The target is an antitoxin protein from Oceanospirillales with an Xre/MbcA/ParS-like toxin-binding domain; the sequence shown may be just one domain of it. Its binding site joins an exposed loop to neighbouring helices. The binder is an antibody Fv with a heavy chain (HC) and a light chain (LC).

Target sequence: MTEEPFITKQILAEAVGYFGSEETALKWFRTPLLALGGESPGEYCATHYRGDKKIMELLNRLKHGLTA

Starting design: VH: QVQLQESGPGLVKPSETLSLTCTVSGGSVISRKVSWGWIRQPPGKGLEWIGSIFKNGNTLYNPSLKSRVTISVDTSKNQFSLKMNSMTAADTAVYYCARSRYYPDSDDPFFDGDYFEYWGQGTLVTVSS VL: QSALTQPPSVSGAPGQRVAISCTGSSADIENILEFHWYQQLPRTAPKLLIYGNDKRPSGVPDRFSGSQSGTSASLVITGLQPEDEADYFCQSLDIINNNLVFGTGTKVTVL

Structure prediction before any mutation:
Amino acid sequence: MTEEPFITKQILAEAVGYFGSEETALKWFRTPLLALGGESPGEYCATHYRGDKKIMELLNRLKHGLTA
Amino acid sequence: QVQLQESGPGLVKPSETLSLTCTVSGGSVISRKVSWGWIRQPPGKGLEWIGSIFKNGNTLYNPSLKSRVTISVDTSKNQFSLKMNSMTAADTAVYYCARSRYYPDSDDPFFDGDYFEYWGQGTLVTVSS
Amino acid sequence: QSALTQPPSVSGAPGQRVAISCTGSSADIENILEFHWYQQLPRTAPKLLIYGNDKRPSGVPDRFSGSQSGTSASLVITGLQPEDEADYFCQSLDIINNNLVFGTGTKVTVL
């Protein structure tokens, strides 16, 4: 069980909505991404001012990029 | 001015491991605004990203190669390295090391980094029995 | 997997304009979606030519320009010169597959 101290309930809910489970969403939050310059979403939230808003923007892009 | 120089064997036998080193001069391999990558080019063909090591020590690899690739940094020698296992004739290529950096004034910060601004001269690696 | 398709070759006379397209094979490319361009002169390493769709690094002449529309990017060379004879590659980020993808490459021939 891994604690994610810099991930809000709102962000987690949005990620669960996209990925389909909390397990997959939390795995994604720990995964380094090229779109974040090699940081994971969790690391990004912990180390950047307004990092949570940036991760919400990334999730929104993933949702709408697949359907737009 | 940053310069990169690849070094390593020019000939590798099938099934063996390729080991290449990139020596960085004119700058530090431990820089918070850059990442370090390996790219290859088979003779007469296009470019393929192998992988990169980032400011936080994370490594990301081309999904098609990741099972056999390792990139690491040696800060004492100001170098970063590529190891690629299980080499075959299809891996014959010119191997480049390169630096990418973040541009914090980008209009869309999701696209900071991961374009390669400085390249080494490349080293040909032939996989032959 | 995403691919970036370029024409295999283009040609022009000195002083002419040539354009090189770079087209994603899926809608996901559009959403990522800055393109970078590299020039590779014969027997040399690639050199960054355009980044962030349309920005030139210091030292790149303004006759090189880039643009993006939808899932496609374009590199334009105006006032074509003999030293522009080279291979040109686009590159972008595949956010879905967490991969850096280069285009298939275009040989520019100066007639």
């Amino acid at each position: 069980m891994t604690e994610e101290p810099f991930i809000t309930k709102q962000i987690l809910a949005e990620a669960v909505g996209y990925f389909g489970s909390e397990e997959t969403a939390l795995k994604w939050f720990r995964t380094p991404l090229l779109a974040l310059g090699g940081e994971s979403p969790g690391e990004y939230c912990a180390t950047h001012y307004r990092g949570d808003k940036k991760i919400m923007e990334l999730l929104n892009r993933l949702k709408h990029g697949l359907t737009a | 001015q940053v310069q990169l120089q690849e070094s390593g064997p020019g000939l590798v036998k099938p099934s063996e491991t390729l080991s290449l080193t990139c020596t960085v001069s004119g700058g530090s391999v431990i820089s918070r605004k850059v990442s370090w990558g390996w790219i290859r080019q088979p003779p007469g063909k296009g470019l393929e990203w192998i992988g990169s090591i980032f400011k936080n020590g994370n490594t990301l690899y081309n999904p098609s190669l990741k099972s056999r690739v390792t990139i690491s940094v040696d800060t004492s020698k100001n170098q970063f390295s590529l190891k690629m296992n299980s080499m075959t004739a299809a891996d014959t290529a010119v191997y480049y090391c390169a630096r990418s950096r973040y541009y914090p004034d980008s209009d869309d910060p999701f696209f900071d980094g991961d374009y390669f601004e400085y390249w080494g001269q490349g080293t040909l690696v032939t996989v032959s029995s | 997997q995403s691919a970036l398709t370029q024409p295999p070759s283009v040609s022009g006379a000195p002083g002419q304009r040539v354009a090189i397209s770079c087209t994603g094979s899926s809608a996901d490319i559009e959403n990522i979606l800055e393109f970078h361009w590299y020039q590779q002169l014969p027997r040399t390493a690639p050199k960054l030519l355009i980044y962030g769709n349309d920005k030139r690094p210091s030292g790149v002449p303004d006759r090189f320009s880039g643009s993006q529309s939808g899932t496609s990017a374009s590199l334009v060379i105006t006032g074509l010169q003999p030293e522009d004879e080279a291979d040109y590659f686009c590159q972008s980020l595949d956010i879905i597959n967490n991969n850096l993808v280069f285009g298939t490459g275009t040989k520019v021939t100066v007639l």

All structures and binding outcomes here are computed predictions, and none comes from an experiment. Numbering runs sequentially along each chain. Binder residues carry HC or LC, and unprefixed residues belong to the target.

In the starting model, CDR-H2 and CDR-L3 surround the target loop from P32 to E39, while CDR-H3 reaches a helix bearing K54, E57, L58 and R61. Each trial is compared with the working design, the best found up to that point.

## Trial 1: HC 54 and 60

What does HC F54->R + HC L60->P do within CDR-H2?

Prediction: Affinity falls sharply. HC F54 lies against L34, G37 and G38; arginine hydrogen-bonds to the G37 backbone but leaves L34. HC L60 covers P32, L33 and L34, whereas proline reaches only L34. The binder repositions, and HC N56 loses its bond to the G38 backbone. Reduced nonpolar cover of the loop is a plausible cause.

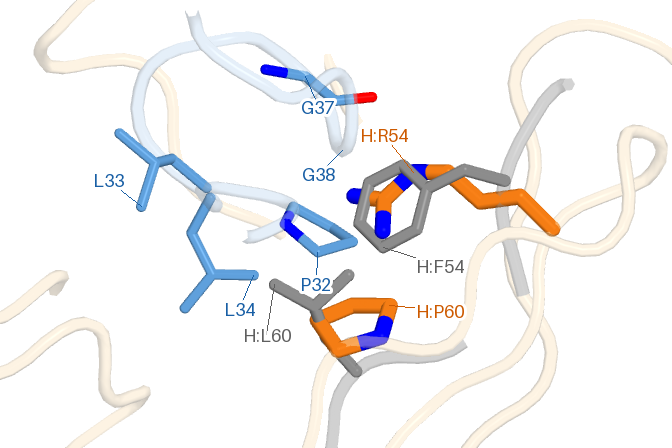
HC F54->R + HC L60->P near P32, L34 and G37, with old side chains gray, new ones orange and target residues blue. Throughout, dashed lines are the polar contacts of just the one model drawn; the discussion ignores those that don't recur across predictions.

## Trial 2: HC 54 and 114

How does HC F54->Y + HC D114->E compare?

Prediction: It ranks about level, so the working design stays. Tyrosine keeps the ring against G37 and G38 but loses L34 as the binder settles differently. In CDR-H3, glutamate only grazes L34, as aspartate did. Losing L34 contact at HC 54 therefore seems tolerable here.

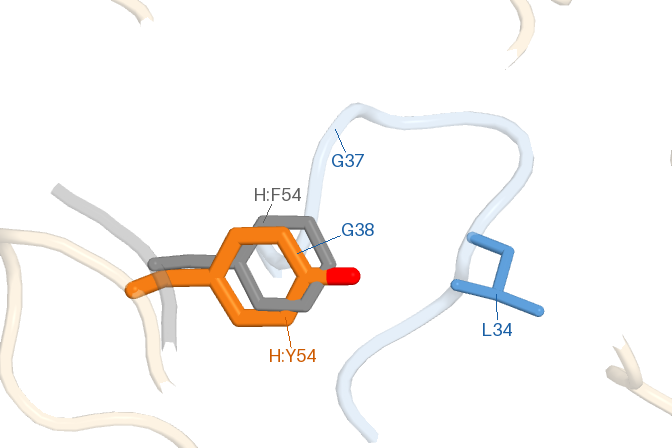
HC F54->Y beside L34, G37 and G38.

## Trial 3: HC 60 and LC 93

What follows from HC L60->N + LC L93->Y?

Prediction: The variant scores far below the working design. Asparagine bonds to the P32 backbone and still meets L34, but gives up leucine's nonpolar contact with P32 and L33. In CDR-L3, tyrosine touches L34 and A35 as leucine did. HC N56 loses its bonds to G38 and E43. Either added polarity or added bulk could suit this greasy patch poorly.

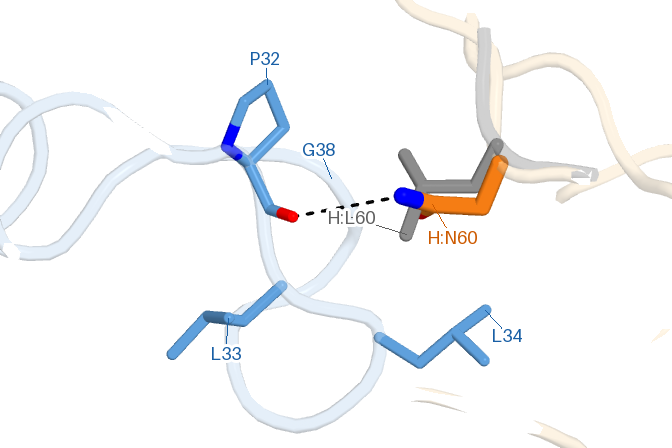
HC L60->N beside P32, L33 and L34.

## Trial 4: HC 110 and LC 32

What is the effect of HC F110->L + LC I32->L?

Prediction: Affinity rises, and this becomes the working design. In CDR-H3, phenylalanine rests on L36, K54, E57 and L58, while leucine only brushes A35 and L36. In CDR-L1, position 32 goes from no lasting contact to a backbone hydrogen bond with R61. LC I95 gains R61 and LC I96 gains L62, although HC N56 releases E43. A closer LC fit along the helix may explain the gain, but neither mutation is tested alone.

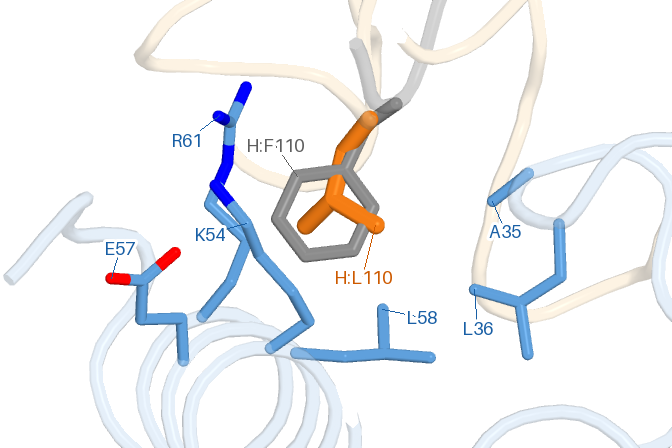
HC F110->L among L36, K54, E57, L58 and R61.

## Trial 5: HC 108 and LC 33

How does the design respond to HC D108->S + LC L33->T?

Prediction: The pair is harmless, but is not adopted. HC 108, previously free of the target, forms a backbone hydrogen bond to K54. LC 33 trades faint contact with A35 and R61 for faint contact with R61 alone. These peripheral changes appear to count for little.

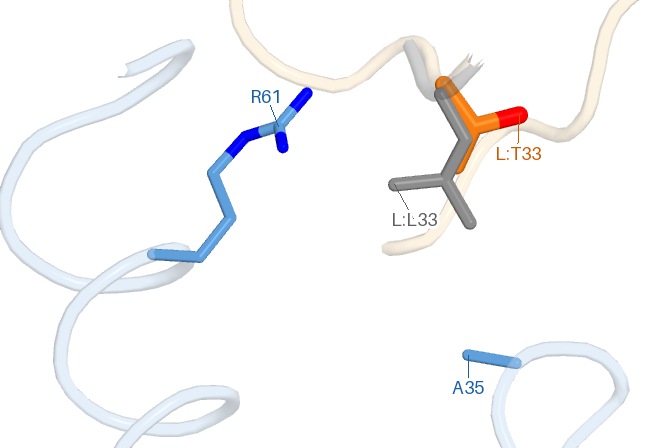
LC L33->T near A35 and R61.

## Trial 6: HC 58 and LC 32

Where does HC N58->L + LC L32->A rank?

Prediction: It ranks lower. Leucine keeps HC 58 against P32 but cannot supply asparagine's hydrogen bond to the G38 backbone. At LC 32, the backbone bond to R61 fades to a glancing contact. The binder moves, gaining a salt bridge from HC K55 to E39 while LC I96 leaves L62. Either lost hydrogen bond could contribute.

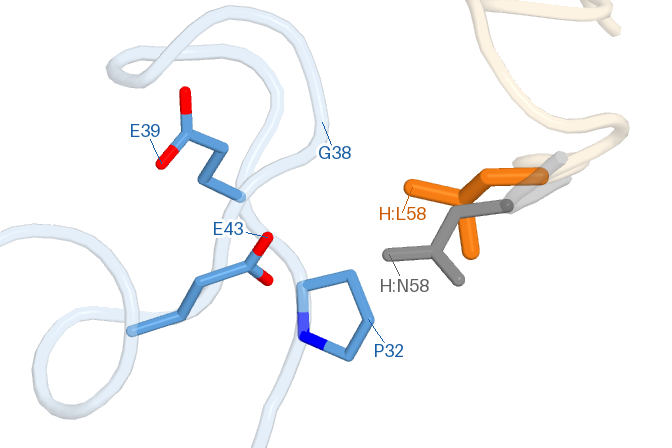
HC N58->L near P32, G38 and E43.

## Trial 7: LC 33 and 98

What happens with LC L33->V + LC N98->F?

Prediction: Affinity drops steeply. No reliable bound arrangement emerges, so the new contacts are unknown. Beforehand, LC L33 only skims A35 and R61, whereas LC N98 in CDR-L3 hydrogen-bonds to the backbones of P32 and L34 and leans on the target's L33. A phenyl ring cannot make those bonds, which is the likelier explanation.

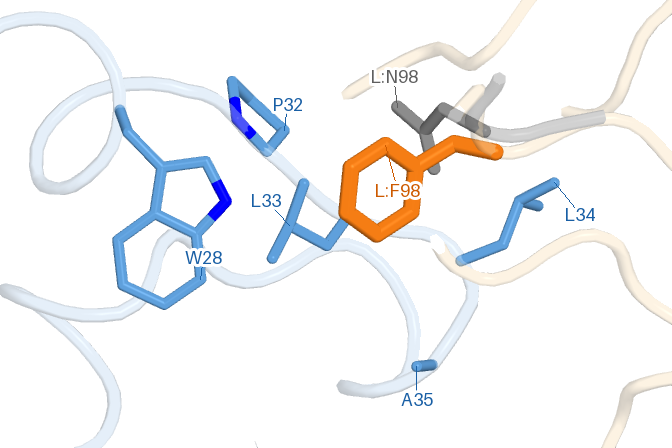
LC N98->F, laid onto the earlier design's pose, near P32, L33 and L34.

## Trial 8: HC 108 and LC 98

What comes of HC D108->T + LC N98->A?

Prediction: The pair is very harmful. Threonine gives the previously unengaged HC 108 a backbone bond to K54. Alanine loses the bonds to P32 and L34 and hardly reaches the loop, and LC I96 leaves L62. Since alanine is small, crowding alone seems unable to explain the results at LC 98.

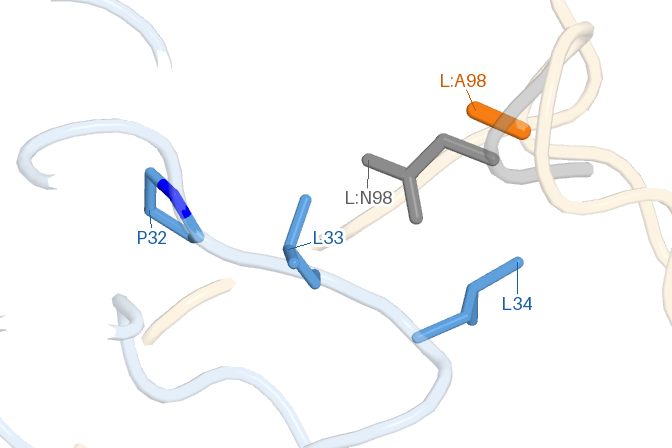
LC N98->A beside P32, L33 and L34.

## Trial 9: LC 93 and 98

How does LC L93->I + LC N98->L fare?

Prediction: It ranks far lower, and the model finds no dependable placement on the target. LC L93 had been resting against L34, and isoleucine changes its branching. At LC 98, leucine is close to asparagine in size but lacks its amide, again suggesting that the hydrogen bonds matter.

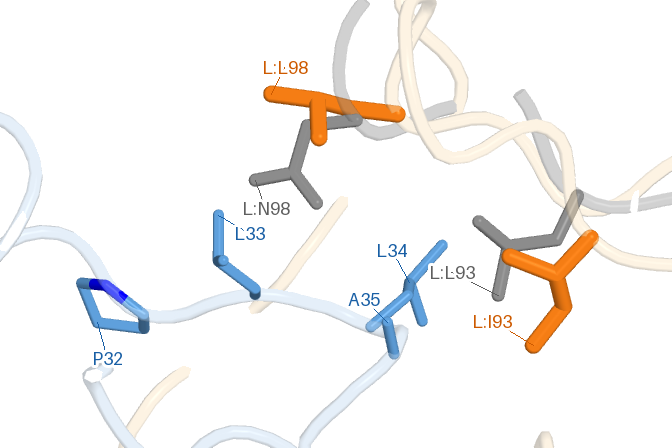
LC L93->I + LC N98->L around P32, L33, L34 and A35.

## Trial 10: LC 30 and 96

Does LC E30->G + LC I96->L change the outlook?

Prediction: Affinity holds about steady, and the working design stands. In CDR-L1, glutamate's contact with G65 gives way to faint contact with R61 and G65. In CDR-L3, leucine sits more loosely against L62 than isoleucine did. New contacts from HC F111 to L36 and K54, and from LC I95 to L58, may compensate.

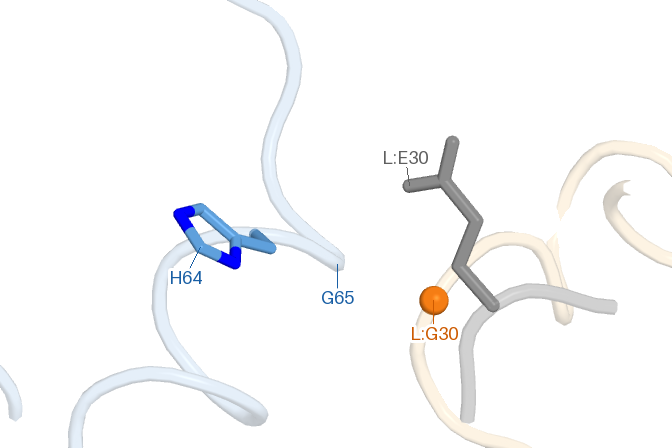
LC E30->G near H64 and G65.

## Trial 11: HC 108 and 110

What does HC D108->S + HC L110->R bring to CDR-H3?

Prediction: The variant scores about the same and is set aside. HC 108 had no stable contact and HC 110 only brushed A35 and L36; both now hydrogen-bond to K54 through their backbones. Such bonds need no particular side chain, which may be why this stretch accepts even a positive charge.

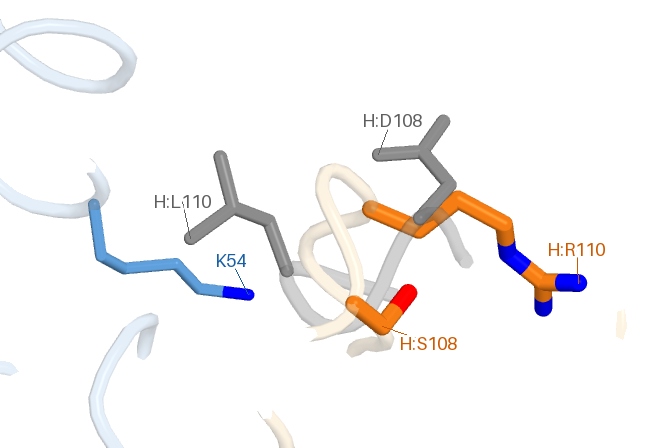
HC D108->S + HC L110->R near K54, with the old binder laid onto the new pose.

## Trial 12: HC 109 and LC 98

What is expected of HC P109->D + LC N98->M?

Prediction: Affinity falls a long way. HC 109 loses its slight touch on K54. Methionine preserves contact with the target's L33 but makes no bonds to P32 or L34. HC N58 also leaves P32, and LC I95 leaves R61. Nonpolar contact apparently cannot replace the amide, although the lost proline could contribute.

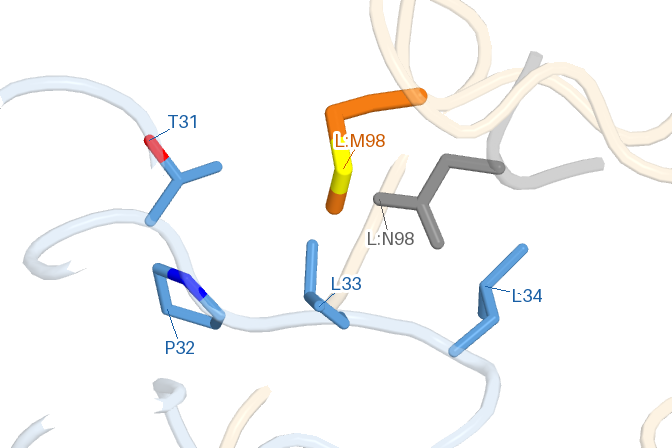
LC N98->M beside P32, L33 and L34.

## Trial 13: HC 108 and 111

How does HC D108->T + HC F111->D score?

Prediction: It scores level with the working design, which is retained. HC 108 again gains a backbone bond to K54. Aspartate replaces phenylalanine's packing against R61 with a salt bridge, and nearby CDR-H3 residues bond to Y44 and Y49. Exposed polar groups compete with water, perhaps limiting the benefit. The tolerance of HC D108->T here points toward LC N98->A as the problem in trial 8.

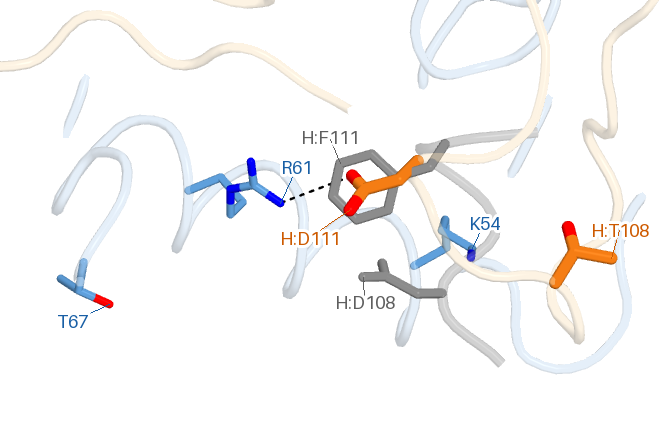
HC D108->T + HC F111->D near K54 and R61.

## Trial 14: LC 93 and 100

What results from LC L93->W + LC L100->M in CDR-L3?

Prediction: The pair is strongly harmful. Both leucines sit against L34. Tryptophan keeps that contact, but methionine scarcely does; HC N56 loses its G38 bond and LC I95 leaves R61. Both replacements are hydrophobic, so the pocket around L34 probably depends on shape too.

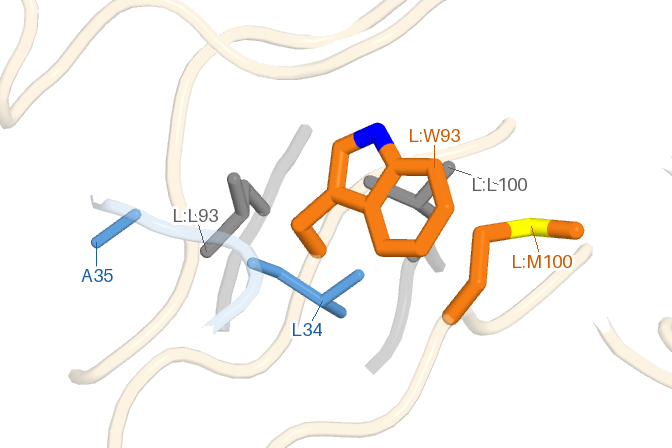
LC L93->W + LC L100->M beside L34 and A35.

## Trial 15: HC 110 and 111

Where does HC L110->I + HC F111->L leave the design?

Prediction: Its rank is essentially unchanged, and neither mutation is kept. HC 110 moves from skimming A35 and L36 to resting on K54 and L58. HC 111 loses R61, as does LC I95. The gains and losses along the helix may cancel.

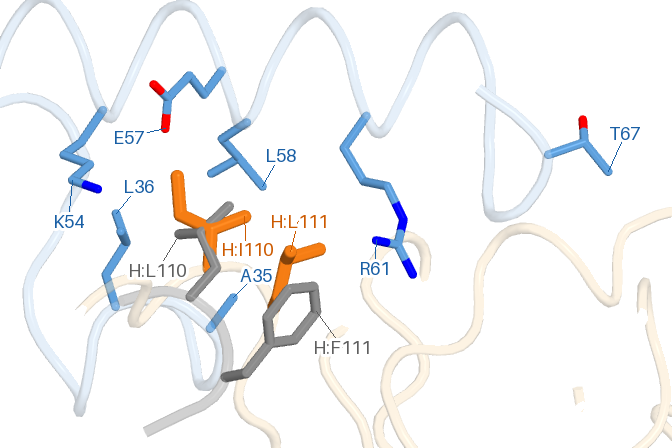
HC L110->I + HC F111->L near K54, L58 and R61.

## Trial 16: HC 60 and LC 99

What difference does HC L60->V + LC N99->A make?

Prediction: It ranks higher and becomes the working design. Valine lets go of the target's L33 but, unlike proline or asparagine, keeps nonpolar contact with both P32 and L34. In CDR-L3, position 99 only grazes L34 before and after. HC N58 gains a hydrogen bond to E43, while HC N56 loses its G38 bond. The loop may seat better, but these contacts do not clearly explain the gain or single out either mutation.

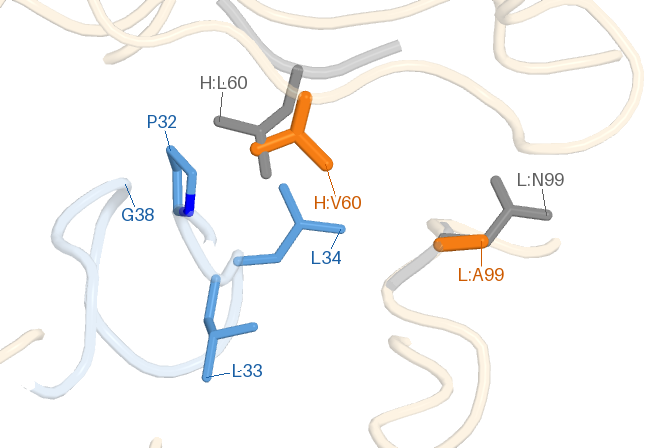
HC L60->V + LC N99->A near P32, L33 and L34.

## Trial 17: HC 111 and 114

What about HC F111->V + HC D114->I?

Prediction: Affinity is much the same, so the working design remains. HC F111 now only skims K54; valine instead lies against A35 and forms a backbone-to-backbone hydrogen bond with it. Isoleucine firms up the faint contact of HC 114 with L34. The contacts do not explain why these additions bring no gain.

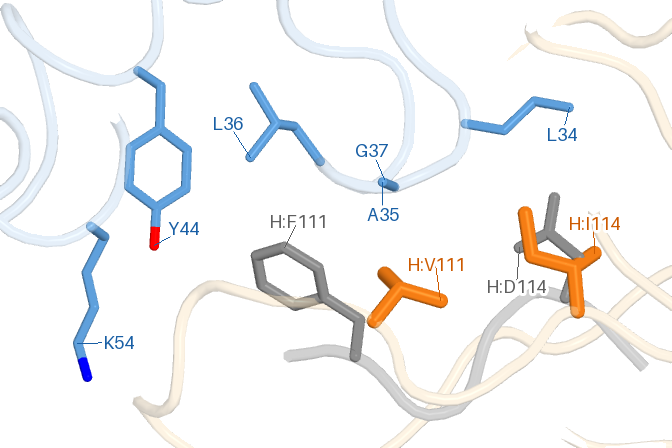
HC F111->V + HC D114->I near L34, A35 and K54.

## Trial 18: HC 55 and 111

How does HC K55->S + HC F111->V turn out?

Prediction: The pair is neutral and is not carried forward. Neither lysine nor serine at HC 55 holds the target in this pose. Valine again leaves K54 for the A35 backbone bond, touching A35 and L36, and HC N56 regains its G38 bond. That bond comes and goes without tracking the outcomes, so it seems dispensable.

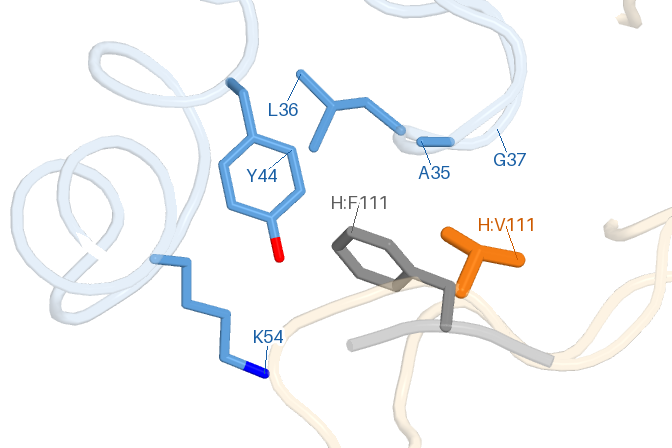
HC F111->V near A35, L36 and K54.

## What the predictions favor

The best design overall comes from trial 16. It carries HC L60->V + HC F110->L + LC I32->L + LC N99->A, and its predicted binding ranks far above the start, with a confidently modelled interface.

Final design: VH: QVQLQESGPGLVKPSETLSLTCTVSGGSVISRKVSWGWIRQPPGKGLEWIGSIFKNGNTVYNPSLKSRVTISVDTSKNQFSLKMNSMTAADTAVYYCARSRYYPDSDDPLFDGDYFEYWGQGTLVTVSS VL: QSALTQPPSVSGAPGQRVAISCTGSSADIENLLEFHWYQQLPRTAPKLLIYGNDKRPSGVPDRFSGSQSGTSASLVITGLQPEDEADYFCQSLDIINNALVFGTGTKVTVL

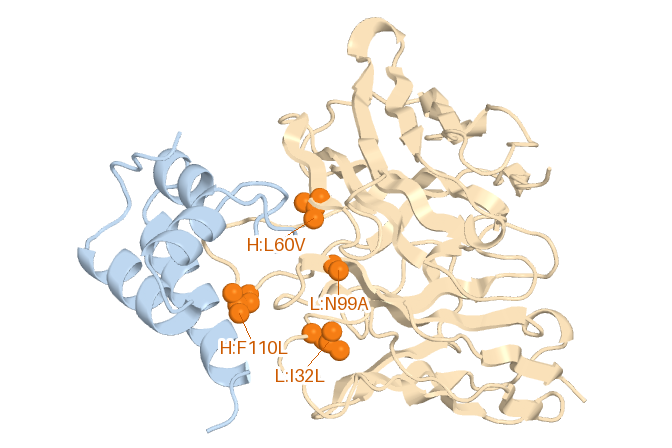
The final complex, with the target pale blue, the binder pale orange and side chains that differ from the start as orange spheres.

The predictions favor a fitted nonpolar pocket around L34, built from framework HC W49 together with HC F54, HC V60, LC L93 and LC L100. Leucine looks safest at LC 93 and a compact hydrophobic residue at HC 60. Aromatic rings at HC 54 and HC 102 lie against the loop at G37.

The loop's exposed backbone calls for small hydrogen-bonding side chains. The clearest case is LC N98, bonded to P32 and L34: every variant replacing it ranks far lower, though each includes another mutation. HC N58 plays a similar part at G38 and also reaches E43.

On the helix, the favored design offers R61 backbone hydrogen bonds from LC E30 and LC L32, with aliphatic contact from LC I95, LC I96 and HC L110 across E57, R61 and L62. HC 108, 110, 111 and 114 accept varied side chains, but extra contacts there do not by themselves raise predicted affinity.

The predictions argue against nonpolar replacements for LC N98 and, less firmly, against bulky rings at LC 93, proline or asparagine at HC 60, and giving up the hydrogen bonds at HC 58 and LC 32 together.